Student: I have two chains in front of me. The target is an IrrE N-terminal-like domain-containing protein from Sphingomonadales.
Target sequence: MARIGVYELPPRDPSASLWDRVGPVEKALIEPFFVGPPVPVGGIAHALGIDVLSSALRSDISGQIRLRPDDNIYEIKVNIADPPVRQRFTVAHEIGHYLMHRNEIDGDGITDTILFRSKLSDRKETEANRIAAMILLPWEAVINWAESIHDSKISPLLLQDIAAAWKVSALTVGYRFGF
Starting binder, a 68-residue minibinder: MTKEEAIEKFKELMELVKKIKEKAEEDGDFPPRFYFELKVGDDELEFNAPPNEDLEEYKKRVIEFLKK

Folding the sequences together gives this model.
């Protein structure tokens, strides 16, 4: 589809208000990782004290997060059979649930299918997706990287370059920046 | 599953483990732990791939165990 107008980057991160809802301790642990590319999502999980397991899950399950009863550690399982880009998004998505929906985890846990659907409301799934995109594509880091590498402002023309460097899908880049 | 099927499934899983560890290393990222459950006959076996162990030696040990 041809665009009629010139792309204009929003002056502020459209997810900034959502990020402000994350607790200050968790923000302090996560924000130092916003340097990339790529963002080390496994490092973020580790800094938060989350145990990430790569496992053979049912083919329709992308991941799950639960509170282990034995040691009270939050555990993310990711499907080892998923493509690496999807595994990265899954870890970030479950971190989103950890940050925003922790009381939902403390019950029966949260299991996400390949479409990142769970028993939670659509709003909570959207929130987890928005947090995942924020973590994987930190606003200032990506913009500064694009200006540094391509001598240009961020735009839809950089979609594939961003996806490749930051190890996310093109759909995630488009979702994040409004391309 | 049979012992033979379990050995083949384990080999497939270990190839995926290798790829995931290699990608984490390339990215300067912290790798996940690896956890698998396999049913072999009536037994349910659990396997943990430790992050610092030589994967080929771990693979050989588990295959030897499964053949017994």
């Amino acid at each position: 589809m041809a665009r009629i107008g010139v792309y204009e980057l929003p002056p502020r991160d459209p997810s900034a208000s959502l990020w402000d809802r994350v607790g200050p301790v968790e923000k302090a642990l996560i924000e130092p990782f916003f340097v990339g590319p790529p963002v080390p999502v496994g490092g973020i999980a580790h800094a938060l004290g989350i145990d990430v397991l790569s496992s053979a899950l049912r083919s329709d399950i992308s991941g799950q997060i639960r509170l282990r009863p034995d040691d009270n550690i939050y555990e993310i399982k990711v499907n080892i059979a998923d493509p690496p880009v999807r595994q990265r998004f899954t870890v970030a998505h479950e971190i989103g649930h950890y940050l925003m929906h922790r009381n939902e985890i403390d019950g029966d846990g949260i299991t996400d299918t390949i479409l990142f659907r769970s028993k939670l409301s659509d709003r909570k799934e959207t929130e987890a997706n928005r947090i995942a995109a924020m973590i994987l594509l930190p606003w200032e880091a990506v913009i500064n990287w694009a200006e540094s590498i391509h001598d240009s402002k961020i735009s839809p023309l950089l979609l594939q370059d961003i996806a490749a460097a930051w190890k996310v899908s093109a759909l995630t880049v488009g979702y994040r920046f409004g391309f | 599953m049979t012992k033979e099927e379990a050995i083949e499934k384990f080999k497939e899983l270990m190839e995926l483990v290798k790829k995931i560890k290699e990608k984490a290393e390339e990215d300067g990222d912290f790798p996940p732990r690896f956890y698998f459950e396999l049913k072999v006959g009536d037994d349910e076996l659990e396997f943990n791939a430790p992050p610092n162990e030589d994967l080929e030696e771990y693979k050989k040990r588990v295959i030897e165990f499964l053949k017994k």
How does the binder sit on the target?

Tutor: It uses one helix, the loop after it and the strand that follows. On helix 1, the binder's Leu16 and Ile20 pack against the target's Ile80, Lys23 lies on Pro84, and Asp27 forms a salt bridge with Lys167. In the loop, the side chain of Asp29 hydrogen-bonds to the target backbone at Val41, Gly42 and Gly43, while Phe30 rests on His46 and Pro32 on Val52 and Ser54. The binder's first strand then runs beside a target strand: Arg33 pairs backbone to backbone with Val52 and Ser54 and forms a salt bridge with Asp51, Tyr35 pairs with Ser54, and Phe36 reaches Ile80. One caution: the structures and the binding outcomes we discuss are all computed, and none has been measured.

Student: Trial 1 is Ala49Ser, in a binder loop. What does this small polar change do?

Tutor: It ranks higher than the start, so Ser49 enters the parent sequence. Neither Ala49 nor Ser49 has a steady target contact. Phe36 gains contact with the target's Ala56 while Phe34 loses Ile80, but these small shifts don't clearly explain the gain.

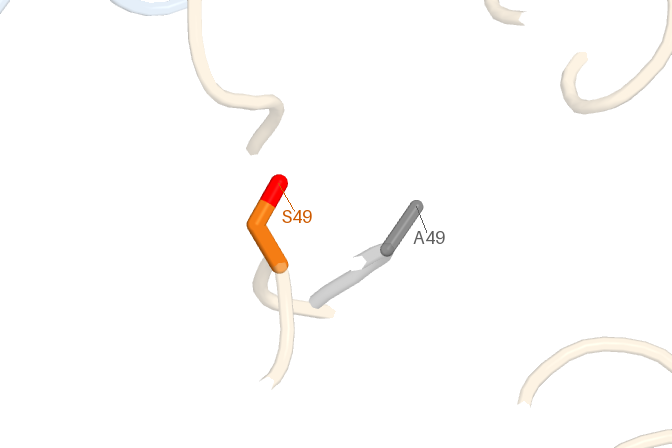
Ala49Ser, with the old side chain in gray and the new one in orange; target residues would be blue, but none is close enough to be drawn. The close-ups each come from a single predicted structure, whose polar contacts are dashed; the text goes by what most predictions agree on, which may be fewer bonds.

Student: Trial 2 is Arg33Asn, on the first strand. Asparagine is shorter and uncharged. Does that matter beside Asp51?

Tutor: Predicted affinity falls sharply, and the parent sequence stays as it was. Asn33 keeps a hydrogen bond to Asp51 and the backbone pairing with Val52 and Ser54, but it loses the salt bridge and the packing on Leu53, and the modelled pose shifts. The shorter side chain probably covers too little of Leu53.

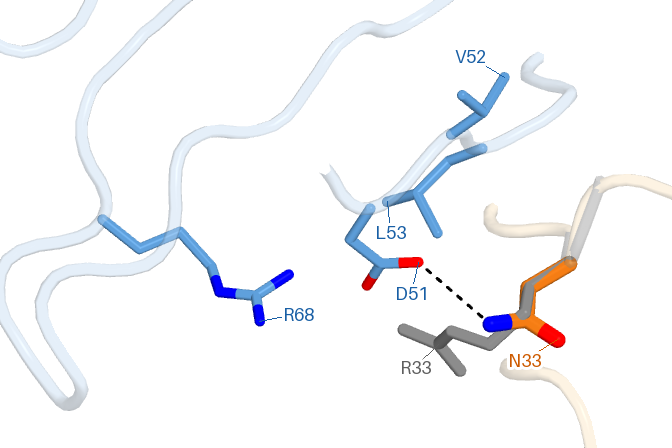
Arg33Asn beside the target's Asp51, Val52, Leu53 and Arg68.

Student: Trial 3 is Asp29Tyr, in the loop facing Val41, Gly42 and Gly43. Could an aromatic ring work there?

Tutor: By the model, this variant is much less likely to bind, so Asp29 remains. Aspartate packs on Pro40 and its side chain hydrogen-bonds to the backbone of all three residues. With Tyr29, the prediction settles on no reliable placement. A likely reason is that a bulky ring cannot replace a small, charged hydrogen-bonding group.

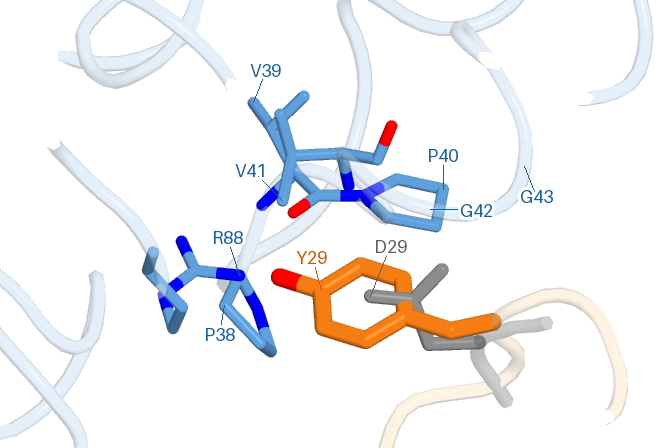
Asp29Tyr laid onto the parent pose, near the target's Pro40, Val41, Gly42 and Gly43.

Student: Trial 4 is Asp29Leu, at the same position. What if the side chain is greasy but not aromatic?

Tutor: It is expected to be a far weaker binder, and the parent sequence is unchanged. Again the complex has no trustworthy modelled pose. Leucine cannot make side-chain hydrogen bonds, which probably leaves the backbone at Val41 to Gly43 without its partner.

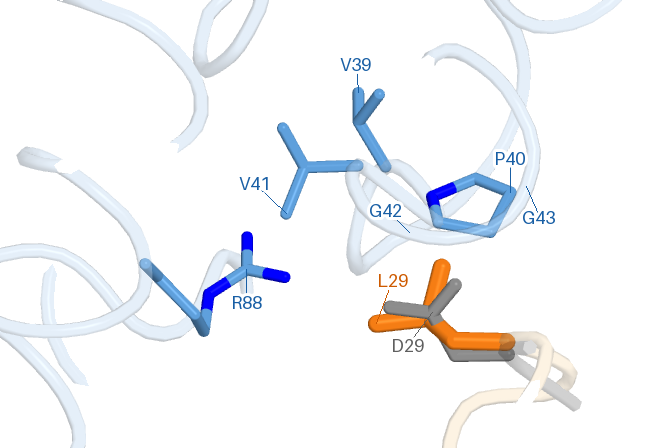
Asp29Leu laid onto the parent pose, near the target's Pro40, Val41, Gly42 and Gly43.

Student: Trial 5 is Pro32Leu, just before the strand, where the proline rests on Val52. Both residues are nonpolar, so is this a fair exchange?

Tutor: The model ranks it much lower, and Pro32 stays. The predicted complex loses its definite arrangement. Since leucine is also nonpolar, greasiness alone doesn't seem to be enough; proline's rigidity may help hold the loop in shape.

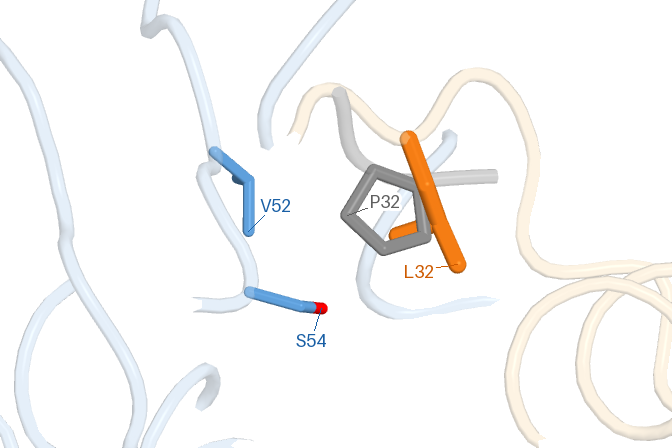
Pro32Leu near the target's Val52 and Ser54.

Student: Trial 6 combines Phe30Trp, Pro32Val, Phe34Glu and Tyr35Glu, across the loop and strand. What happens with two new acids?

Tutor: The set is expected to hurt binding badly, and the parent sequence carries on. Before the change, Phe30 packs on His46, Pro32 on Val52, Phe34 only grazes Leu53 and Ser54, and Tyr35 pairs through its backbone with Ser54 and Ser55. Afterwards no dependable pose remains. Adding negative charge near Asp51 may contribute, but four mutations together can't be separated.

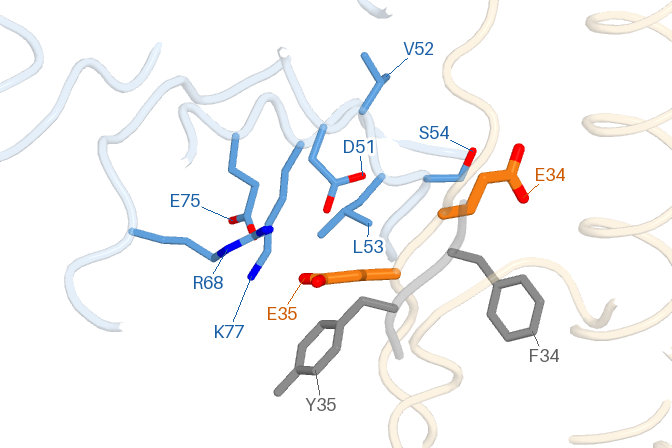
Tyr35Glu and Phe34Glu laid onto the parent pose, near the target's Asp51, Leu53, Ser54 and Lys77.

Student: Trial 7 is Gly28Tyr, at the end of the helix, where the glycine just brushes Pro40. Is there room for more contact?

Tutor: Apparently not: predicted affinity drops a long way, and Gly28 is kept. The model can no longer place the binder with any certainty. Glycine has no side chain, so a large ring here probably crowds the tight approach to the target.

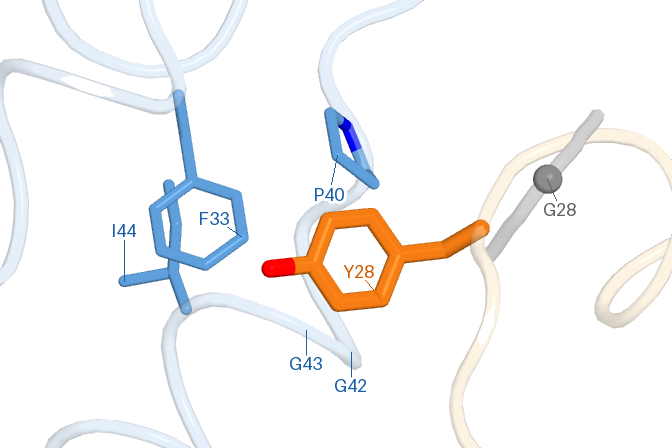
Gly28Tyr laid onto the parent pose, near the target's Pro40, Gly42 and Gly43.

Student: Trial 8 is Phe36Trp, on the strand. Phe36 touches Ser55, Ala56 and Ile80. Would a larger aromatic cover more?

Tutor: It covers less, and the variant ranks far lower, so Phe36 stays in the parent sequence. Trp36 only skims Ala56 and loses its contacts with Ser55 and Ile80. The likely problem is size: the wider ring does not seem to fit the space that phenylalanine fills.

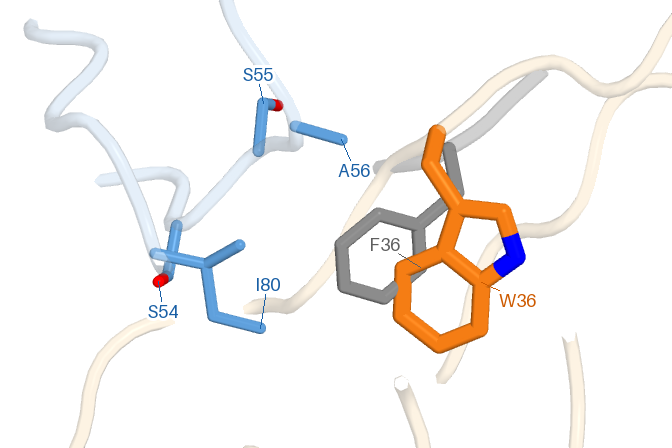
Phe36Trp near the target's Ser55, Ala56 and Ile80.

Student: Trial 9 is Lys23Asn, on helix 1, where the lysine packs on Pro84. What follows from shortening it?

Tutor: The variant is more likely to bind, by the model, and Asn23 joins Ser49 in the parent sequence. Yet the contact shrinks: Asn23 hardly meets Pro84. The contacts don't explain the gain; they suggest only that the lysine's packing there is dispensable.

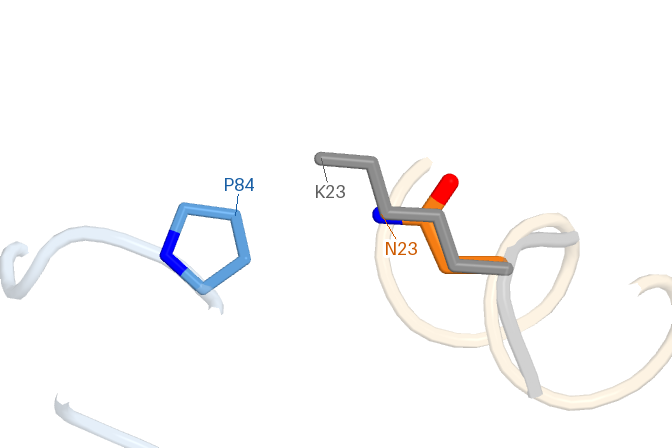
Lys23Asn near the target's Pro84.

Student: Trial 10 joins Leu16Phe and Asn23Phe on the helix with Asp29Asn and Pro32Asp in the loop. How does that set do?

Tutor: It is predicted to bind much more weakly, and none of it is kept. Leu16 had packed on Ile80, Asp29 had held the backbone of Val41 to Gly43, and Pro32 had covered Val52; now the model finds no convincing pose. Pro32Asp puts a charge against a nonpolar valine, which may hurt, but the set doesn't show which mutation matters most.

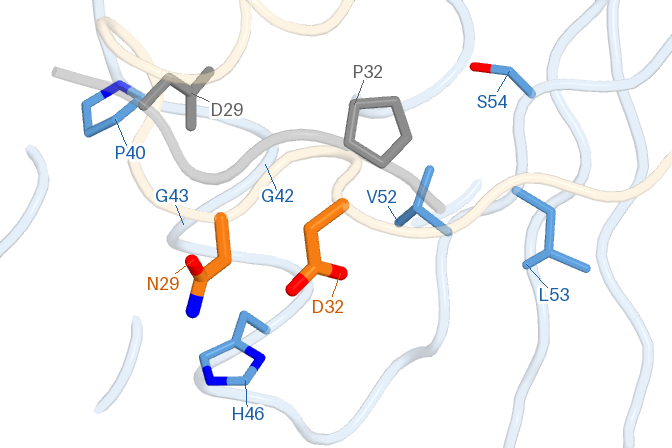
Asp29Asn and Pro32Asp laid onto the parent pose, near the target's Gly42, Gly43, Val52 and Ser54.

Student: Trial 11 brings Glu26Gln, Asp29Ala, Phe30Trp and Pro32Asp together. Glu26 has no steady target contact, but the other three positions do. What is the result?

Tutor: The combination ranks far below the parent sequence, which is retained. The binding arrangement becomes uncertain throughout. Alanine at 29 has no side chain able to hydrogen-bond to the Val41 to Gly43 backbone, a plausible part of the loss, though the other mutations may share in it.

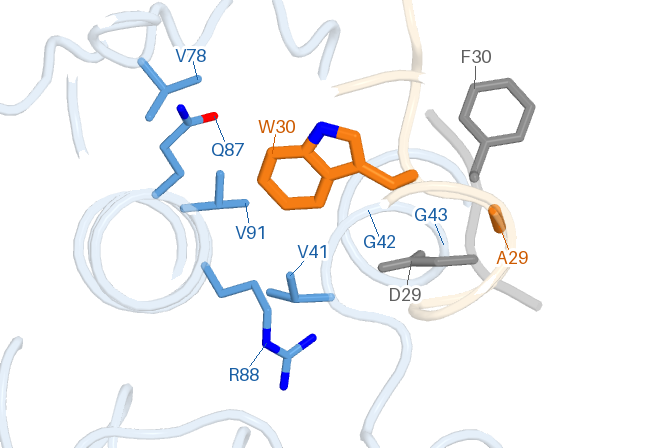
Phe30Trp and Asp29Ala near the target's Val41, Gly42, Gly43 and Arg88.

Student: Trial 12 changes Leu16Ala, Arg33Leu, Phe34Tyr and Phe36Leu. Most of these side chains become smaller or lose a charge. Is that tolerated?

Tutor: Not according to the model, which expects much weaker binding; the parent sequence stands. Leu16 and Phe36 both pack on Ile80, and Arg33 bridges to Asp51, but the new version has no clear pose. Smaller side chains at 16 and 36 would probably cover Ile80 less well, though no single mutation can be blamed.

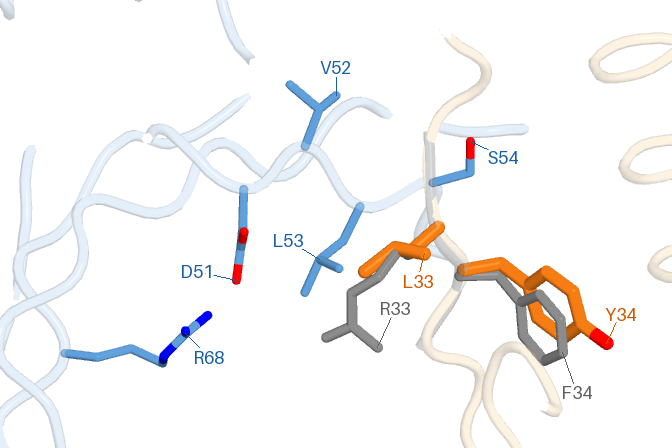
Arg33Leu and Phe34Tyr near the target's Asp51, Leu53, Ser54 and Arg68.

Student: Trial 13 is Leu13Asp, Asp27Ser, Arg33Tyr and Phe36Trp. What do the contacts look like here?

Tutor: The set ranks much lower, so the parent sequence is unchanged, but this time there is a pose to inspect. Asp13 still grazes Ala56 and Ile80. Ser27 loses the salt bridge with Lys167 and barely reaches Pro38. Tyr33 packs on Asp51 and Leu53 and keeps the backbone pairing, while Trp36 has no steady contact. Phe30, Pro32 and Tyr35 gain contacts with Gly42, Ser54 and Leu53. Phe36Trp was damaging alone in trial 8, so it probably contributes; the other shares are unknown.

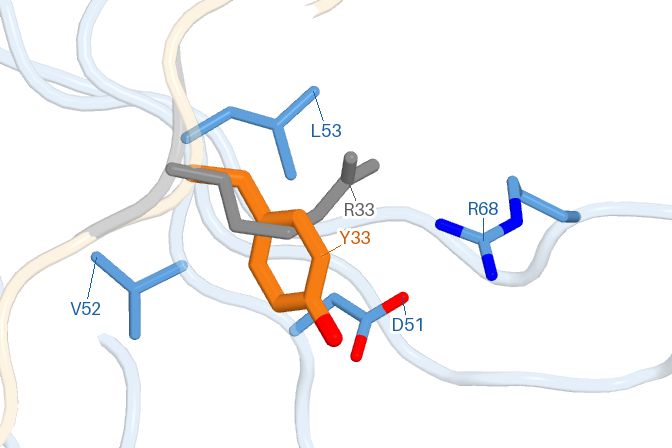
Arg33Tyr near the target's Asp51, Val52, Leu53 and Arg68.

Student: Trial 14 combines Val17Ala on the helix, Phe30Tyr in the loop, Asn48Leu on the second strand and Pro50Gly in a loop. What does the model make of it?

Tutor: Predicted affinity rises by a large margin, and all four mutations enter the parent sequence. Ala17 still only grazes Ile80, Tyr30 still packs on His46, and Gly50, like Pro50, has no steady contact. Leu48 newly packs on Leu53, which Pro32, Phe34 and Tyr35 accompany with added contacts at Ser54 or Leu53; Phe36 loses Ser55. Nonpolar packing between the two leucines may help, but the four were never tested apart.

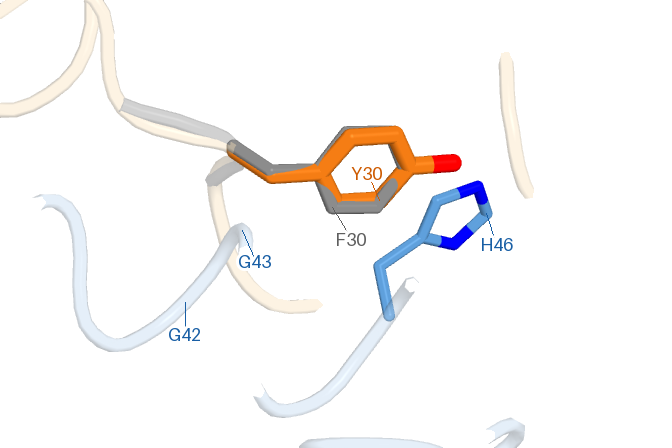
Phe30Tyr near the target's Gly42, Gly43 and His46.

Student: Trial 15 is Phe36His. Histidine is also a ring, but smaller and more polar. Can it stand in for phenylalanine against Ile80?

Tutor: It is expected to be a weaker binder, though the drop is less severe than many others, and Phe36 stays. His36 has no steady target contact, while Tyr35 gains one with Ser55. A polar ring is probably a poor partner for greasy Ile80.

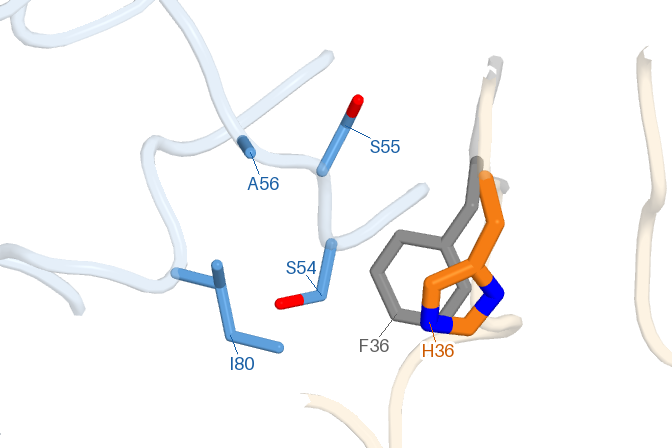
Phe36His near the target's Ser55, Ala56 and Ile80.

Student: Trial 16 is Asn23Lys, Asp27Ser, Asp29Gly and Tyr30Ser. That returns lysine to 23 and trims three loop-side residues. How does it fare?

Tutor: It is much less likely to bind, by the model, and the parent sequence holds. Asp27's salt bridge with Lys167, Asp29's hydrogen bonds and Tyr30's packing on His46 all lose their side chains, and no firm pose is left. Removing both acids likely costs polar contacts, but the four effects can't be told apart.

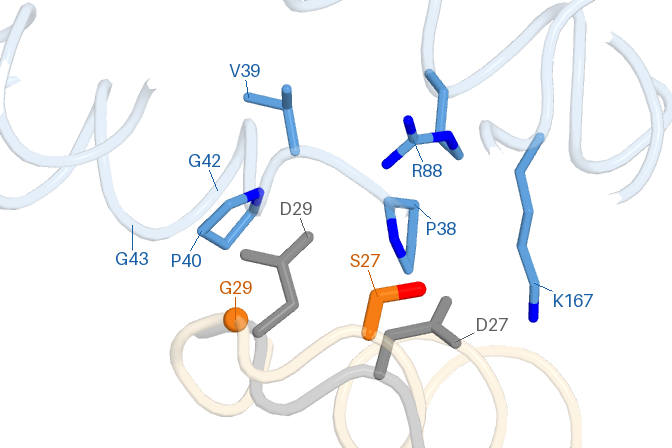
Asp29Gly and Asp27Ser laid onto the parent pose, near the target's Pro40, Gly42, Gly43 and Lys167.

Student: Trial 17 is Arg33Gln. It removes the charge, as Arg33Asn did, but the side chain is longer than asparagine's. Does that change the picture?

Tutor: Yes: it ranks about level with the parent sequence, which is therefore kept. Gln33 loses the salt bridge with Asp51 but keeps the backbone pairing and the packing on Leu53. Losing the attraction to Asp51 may be offset by removing a like charge near the target's Arg68.

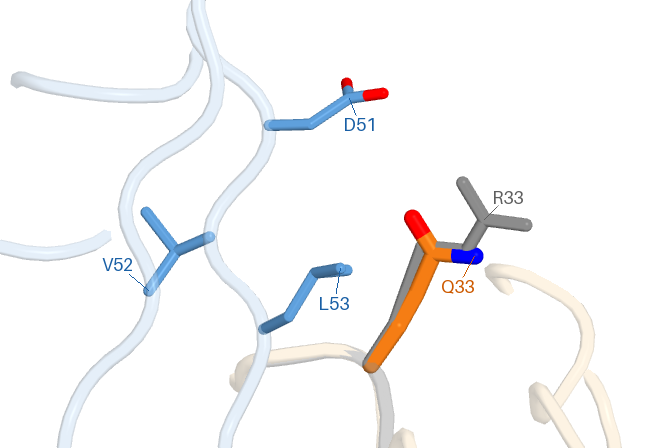
Arg33Gln near the target's Asp51, Val52 and Leu53.

Student: Which design ends up on top, then?

Tutor: The parent sequence left by trial 14, carrying Val17Ala, Lys23Asn, Phe30Tyr, Asn48Leu, Ala49Ser and Pro50Gly. It ranks far above the start, with a confident predicted interface.
Final binder: MTKEEAIEKFKELMELAKKIKENAEEDGDYPPRFYFELKVGDDELEFLSGPNEDLEEYKKRVIEFLKK

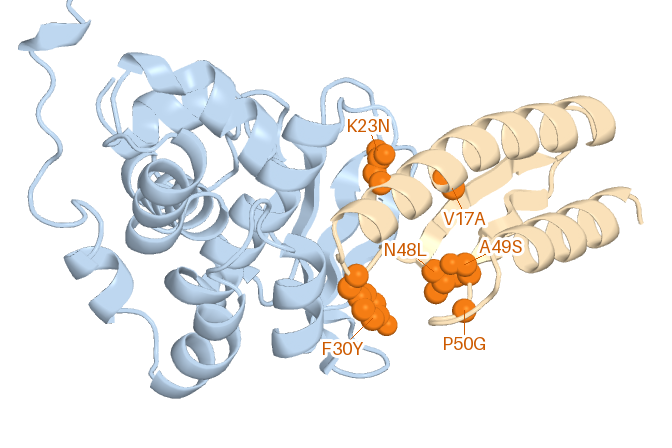
The whole final complex, with the target in pale blue, the binder in pale orange and the side chains that differ from the start as orange spheres.

Student: What does this target want from a binder?

Tutor: The predictions favor an acid at 29, whose side chain can hydrogen-bond to the target backbone at Val41 to Gly43; tyrosine and leucine each fail there alone. They favor glycine at 28, where tyrosine is too much, and proline at 32, against Val52 and Ser54. At 36 they favor phenylalanine against Ile80: tryptophan and histidine both do worse alone. At 33, a side chain long enough to cover Leu53 seems to matter more than charge, since glutamine matches arginine while asparagine falls well behind.

Other lessons are less certain, because the mutations came in groups. Keeping Leu16 on Ile80, Asp27 by Lys167 and an aromatic such as tyrosine or phenylalanine on His46 looks sensible, and Leu48 on Leu53 is promising. Avoid bulk near the glycines and charge against the nonpolar patches. Position 23 needs no lysine. These are patterns in predictions, and whether any of these designs really binds is still unknown.